# Reshaping a nanobody against brain fatty acid-binding protein

Our target was brain fatty acid-binding protein: MVDAFCATWKLTDSQNFDEYMKALGVGFATRQVGNVTKPTVIISQEGGKVVIRTQCTFKNTEINFQLGEEFEETSIDDRNCKSVVRLDGDKLIHVQKWDGKETNCTREIKDGKMVVTLTFGDIVAVRCYEKA

The starting nanobody, numbered sequentially along its chain, was: EVQLLESGGGEVQPGGSLRLSCAASGFTFSLAIMSWYRQAPGKQREWVSHILPNGITLYAESVKGRFTISRDNAKNTLYLQMSSLRAEDTAVYYCARLKPFDRSDDFVWGQGTLVTVKP

The predicted pose of the binder on its target:
């Protein structure tokens, strides 16, 4: 099931991401950079864990986790989170919690593309990736 | 220690051109997000332009088509080519480096170089 997500993905479309970053408290200059950056996301399975690497020109991040088990991460925008990633049917659901707040990153495969939906309160952003 | 030293400011007639330089040291320049800001008398500091390590450039609407940001990674130098200058471009121009991985925008600033466009 996670196998469908395991690939090298490049960002090809982004909608409402500025509002999502703004709601998270990301500063104006950093949001300008974020709005024009097209990350490469590499998802793999290594040693019984799922690994997600995000590569940008200014910053790379990596998380590794077992599905359903809480782990700690520092997000690319420098939040220290306690997170859980679960499979729900064909959706890979990543919840980050910090400072009494929560954001959801849901990944799903549609027509061979990875569609990432980011929610924070009433804010919804959608970012689409294609296989490299 | 990060240091940013601007030069190239001066007086110019409307419609004229100037090239600003910023000598940088104390960090890996080729991997940095570099910016120009300006501050006119009595106004808040305003963004002019960014250049990213991968060469992407961004401009404030007020300067698009007139200003060009560039970098020379071999010389650790940031440039701003200004053309078609107007009286409203009169300001102190600051070179800046965006500090990485801060939720708030946090810059290291140069001391600034004055550009005066004569009326």

Every structure and every change in binding came from computation, not measurement.

## I56L

With I56L, the first candidate likely ranked alongside our working design, the starting nanobody, as a binder. In CDR2, Ile56 rested against the target's Val36, and leucine did the same, so this contact apparently accepted either hydrophobic shape. We kept Ile56.

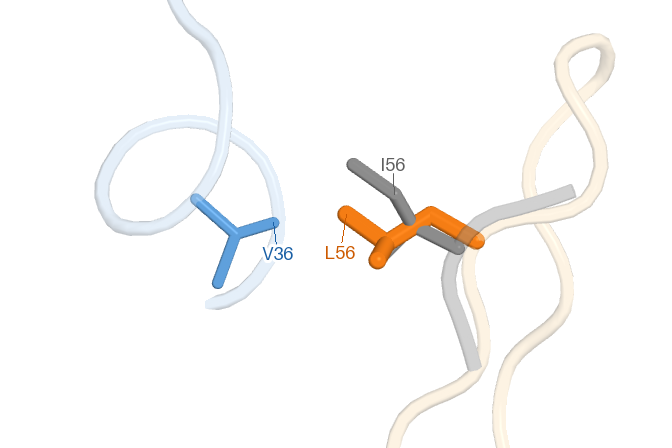
I56L beside target Val36, with the old side chain gray, the new one orange and the target blue. Throughout, dashed lines are the polar contacts of just the one model drawn; some don't hold up in repeat predictions, and the text doesn't count them.

## R103H and D105M

Computed against the working design, R103H with D105M was strongly negative for binding. Consider what these CDR3 residues had been doing. Arg103 hydrogen-bonded to the target's Leu24 backbone and formed a salt bridge with its Asp77. Asp105 accepted hydrogen bonds from the backbone of target Phe28, Ala29 and Thr30, at the start of a helix, where exposed amides welcome a carboxylate. The candidate could not be placed reliably, but histidine probably lacked the reach, and methionine the polarity.

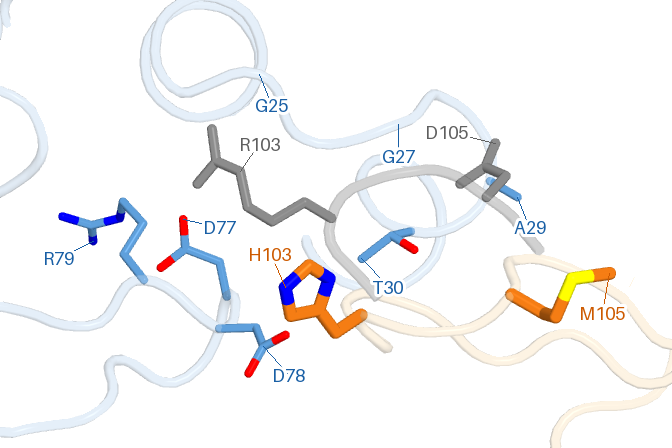
R103H and D105M overlaid on the earlier pose, near target Gly27, Ala29, Thr30 and Asp77.

## N54S and L58E

Next came N54S with L58E, and their predicted consequence for complex formation: a large loss. In CDR2, Asn54 had touched the target's Thr57, while Leu58 lay against its Gln32 and Val36. No dependable pose emerged, so we could only suspect that a charge was unwelcome beside that valine.

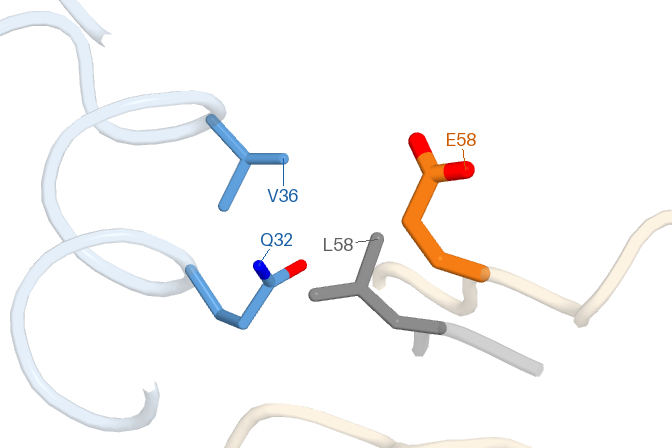
L58E with target Gln32 and Val36.

## L52V and L98Q

With L52V and L98Q, the nanobody likely ranked far below the working design. Leu52 in CDR2 had covered target Val33, and Leu98 in CDR3 had covered target Ala29. The new arrangement was uncertain, but shortening one leucine and making the other polar plausibly spoiled the fit to this hydrophobic helix face.

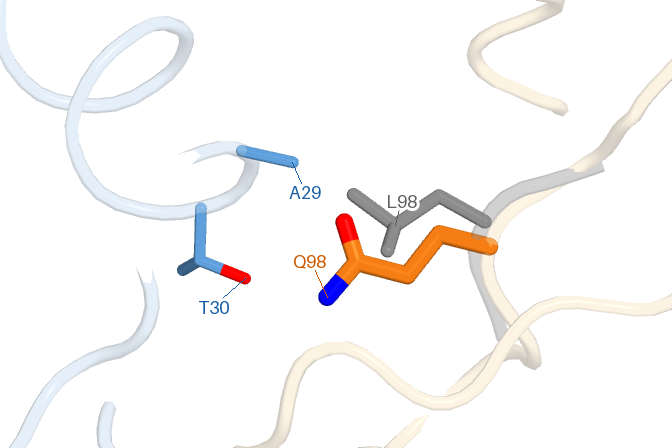
L98Q laid onto the earlier pose, with target Ala29 and Thr30.

## I33W and D105W

For I33W with D105W, the computed outcome was strongly negative for binding. Ile33, in CDR1, had nestled against the target's Val33 and Phe58. Tryptophan may have crowded that spot, and at binder position 105 it could not accept aspartate's hydrogen bonds. Without a trustworthy structure, both explanations remained guesses.

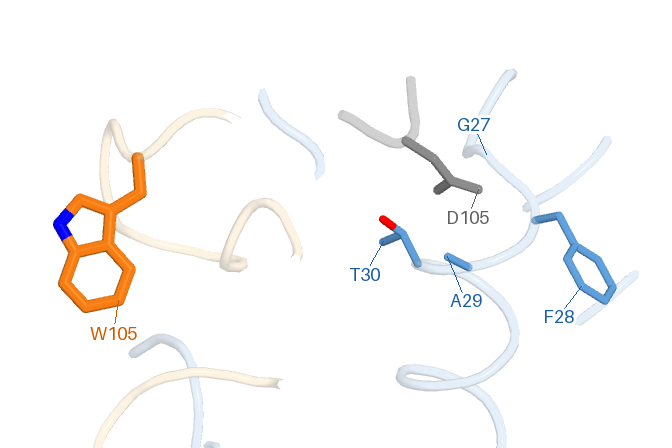
D105W superimposed on the earlier pose, beside target Gly27 through Thr30.

## F101W and R103W

Then came F101W with R103W in CDR3, and their predicted effect on complex formation: a loss. Phe101 had leaned on target Phe58 and Lys59, while Arg103 had paired with target Asp77. The model left the placement unresolved, though bulky, neutral rings may have suited this partly charged surface poorly.

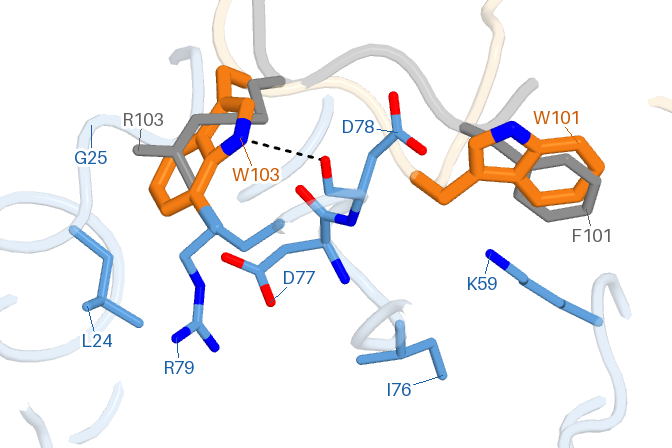
F101W and R103W among target Leu24, Lys59, Ile76, Asp77 and Arg79.

## L52Y and D105M

With L52Y and D105M, the candidate likely ranked far below the working design as a binder. It had no convincing pose. Tyrosine may have been too large against target Val33, and methionine again removed the carboxylate that had capped the target's helix.

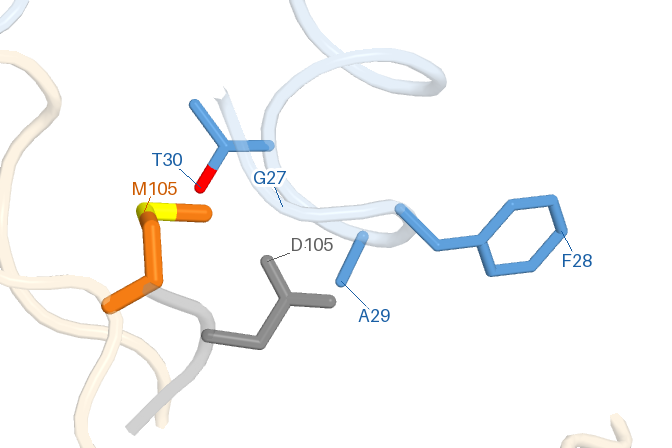
D105M overlaid on the earlier pose, with target Gly27, Phe28, Ala29 and Thr30.

## F101G and D102R

Computed against the working design, F101G with D102R came out positive for binding. Gly101 gave up the ring's packing on target Phe58 and Lys59, while the neighbouring binder residue, Pro100, settled against that phenylalanine. Arg102 only grazed target Thr30, as Asp102 had, along with target Asp77 and Asp78. The binder's Arg103 even lost its salt bridge, so contacts alone hardly explained the gain. Perhaps glycine relaxed the loop, and a positive charge suited the acidic neighbourhood. Both replacements entered the working design.

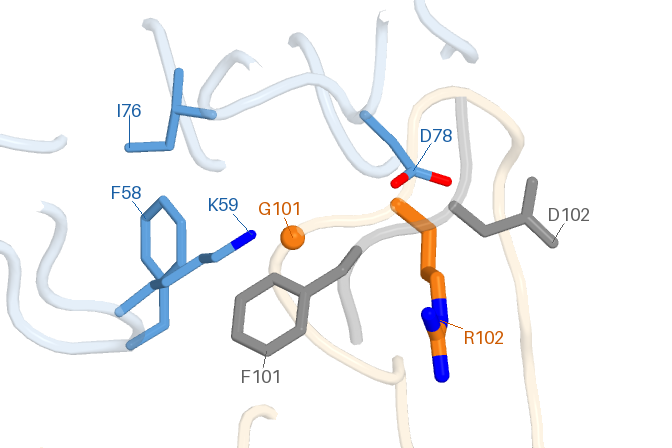
F101G and D102R with target Phe58, Lys59, Ile76 and Asp78.

## L52F and D105N

For L52F with D105N, the predicted consequence for complex formation was a large loss. Asparagine nearly matched aspartate's shape, yet no reliable pose emerged. That hinted that charge mattered at the start of the target's helix, although a phenylalanine crowding target Val33 could equally have been responsible.

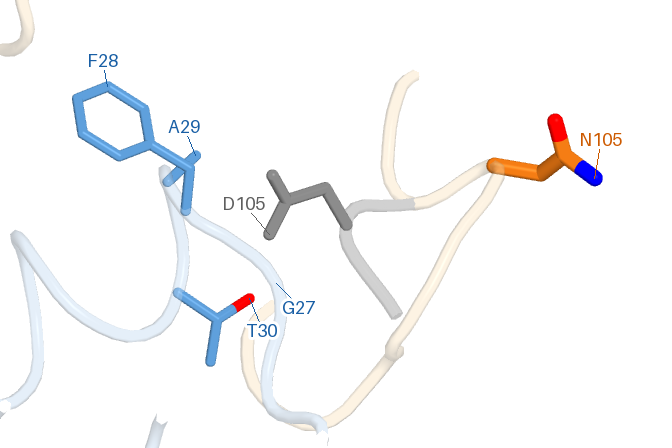
D105N laid onto the earlier pose, beside target Gly27 through Thr30.

## H50T and P53Y

With H50T and P53Y in CDR2, the binder likely ranked far below the working design. His50 had hydrogen-bonded to target Gln32, which the shorter threonine scarcely reached. Tyr53 kept proline's contact with target Thr57, but the binder's Leu52 and Leu58 came away from target Val33 and Val36, respectively. The binder's Arg103 regained its salt bridge, apparently too little to offset the loosened helix contacts.

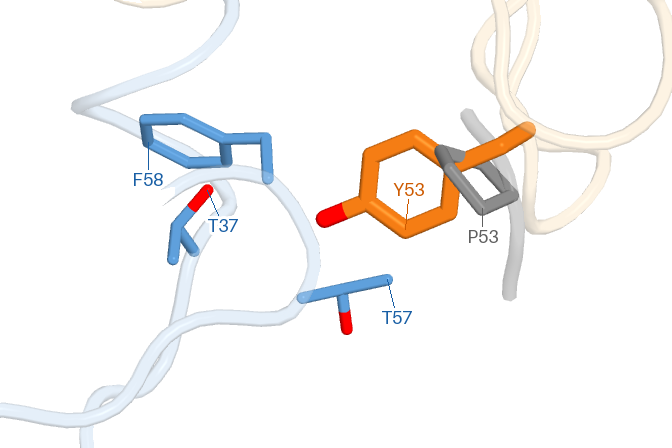
P53Y with target Thr37, Thr57 and Phe58.

## G101F

Computed against the working design, G101F was negative for binding. Notice that the restored ring lay against target Phe58 and Lys59 again, where glycine had barely brushed them. More contact did not help, possibly because it strained the loop. This single replacement showed that Gly101 itself was favored, at least beside Arg102, and it stayed.

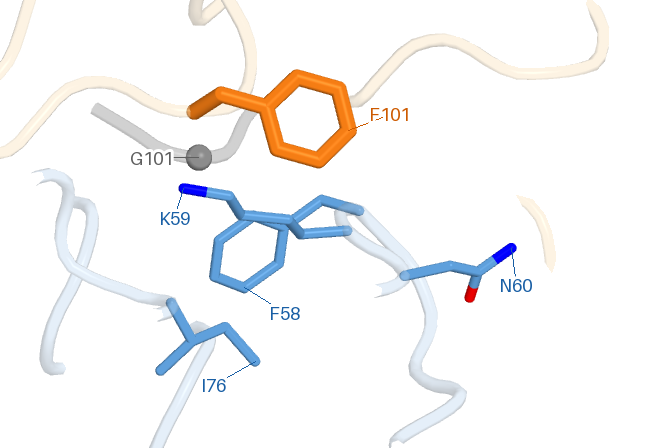
G101F with target Phe58, Lys59, Asn60 and Ile76.

## H50Y and L58M

Next came H50Y with L58M, and their modelled consequence for complex formation: a large loss. Both original residues had pressed against target Gln32, with Leu58 also reaching target Val36. The candidate's position was uncertain, but tyrosine may have been too long to reproduce histidine's hydrogen bond, and methionine may have fitted less snugly.

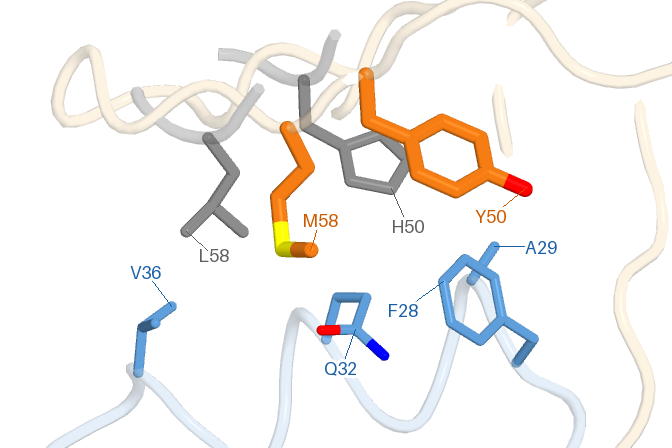
H50Y and L58M with target Phe28, Ala29, Gln32 and Val36.

## L31T and N54D

With L31T and N54D, the candidate likely ranked above the working design as a binder. In CDR1, Leu31 had made no lasting contact, and Thr31 just skimmed target Thr57 and Phe58. Asp54 sat against that threonine, which Asn54 had by then only brushed. Closer packing there may have helped, as may shedding an idle hydrophobic side chain. We could not separate the two, and both were carried forward.

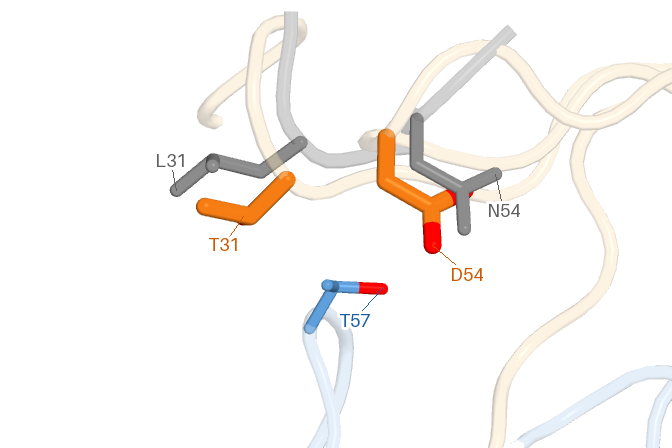
L31T and N54D with target Thr57.

## P100F

For P100F, the computed outcome against the working design was positive for binding. In CDR3, Pro100 had rested on target Phe58. Phenylalanine kept that contact and also reached the target's Thr30, Val33 and Ile76. The ring seemed to fill a largely hydrophobic space between the helix and nearby loops, outweighing the lost packing of binder Arg103 on target Asp77. Phe100 joined the working design.

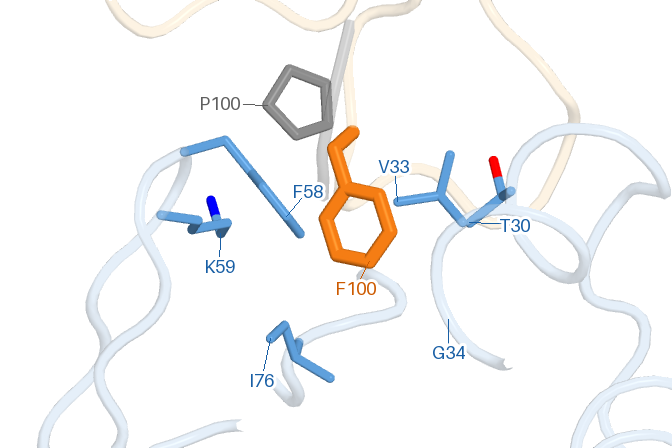
P100F among target Thr30, Val33, Phe58 and Ile76.

## L98F and F100M

For L98F with F100M, the expected consequence for complex formation was a large loss. Phe98 spread beyond target Ala29 onto Thr30 and Val33, while Met100 no longer reached target Ile76. Elsewhere, binder His50 let go of target Gln32, and binder Asp105 lost its hydrogen bond to the side chain of target Thr30. The added bulk at position 98 may have shifted the helix away from these polar partners.

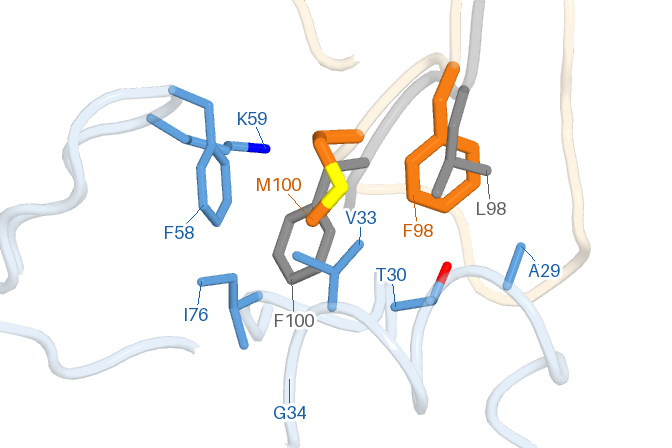
L98F and F100M with target Ala29, Thr30, Val33, Phe58 and Ile76.

## L58E and G101F

With L58E and G101F, the binder likely ranked far below the working design. Glu58 kept leucine's contact with target Val36 but not with Gln32, which also lost its hydrogen bond to binder His50. Phe101, like glycine, made only glancing contacts, and binder Phe100 slipped off target Ile76. Both replacements may have contributed, and neither was kept.

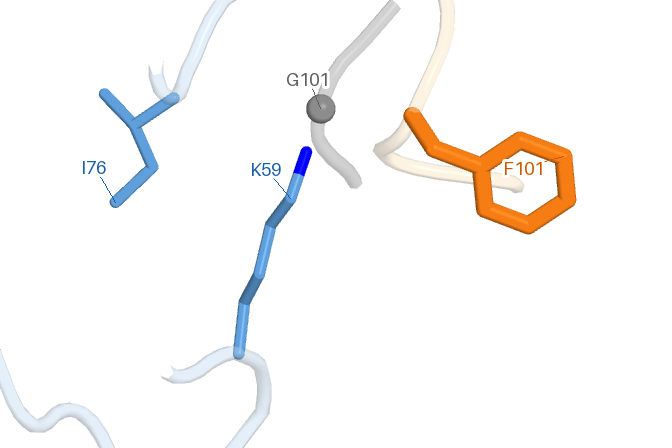
G101F with target Lys59 and Ile76.

## What this target wanted

The best design carried L31T, N54D, P100F, F101G and D102R, and was predicted to bind far better than the start, with a confidently modelled interface.

Its sequence was: EVQLLESGGGEVQPGGSLRLSCAASGFTFSTAIMSWYRQAPGKQREWVSHILPDGITLYAESVKGRFTISRDNAKNTLYLQMSSLRAEDTAVYYCARLKFGRRSDDFVWGQGTLVTVKP

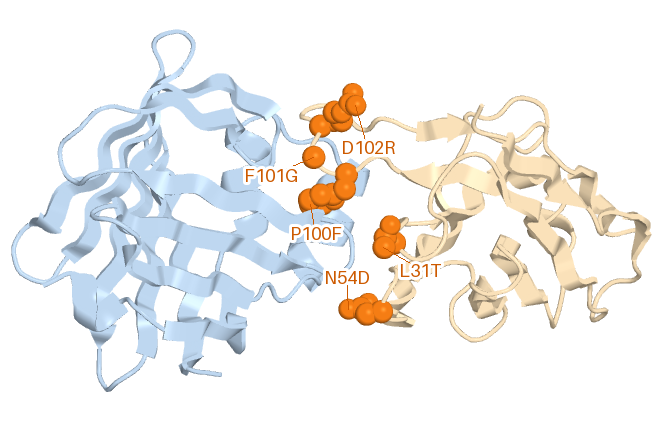
The whole final complex, with the target pale blue, the binder pale orange and side chains that differ from the start as orange spheres.

So what did the predictions favor? Along the target's helix, at Ala29, Val33 and Val36, they favored medium-sized hydrophobic side chains: the binder's Ile33, Leu52, Leu58 and Leu98, with isoleucine or leucine at position 56. Binder Trp47 and Phe107 also lay against this helix but were never varied. The clearest place for an added aromatic ring was binder position 100, bridging the helix to target Phe58 and Ile76, with glycine next door at 101. The binder's Thr31, Asp54 and Arg102 arrived in paired replacements, so their individual value stayed unknown.

Polar contacts appeared to hold that surface in register: the binder's Asp105 capping the helix, its His50 bonding to target Gln32, and its Arg103 reaching the target backbone at Leu24. Every candidate that replaced one of these fared worse, though always with a second replacement alongside.

The predictions argued against giving up those polar residues, putting glutamate at binder position 58, enlarging the side chains at 33, 52 or 98, or restoring a ring at 101, with only the last tested alone. They favored filling the open hydrophobic space while leaving the hydrogen bonds to the helix undisturbed.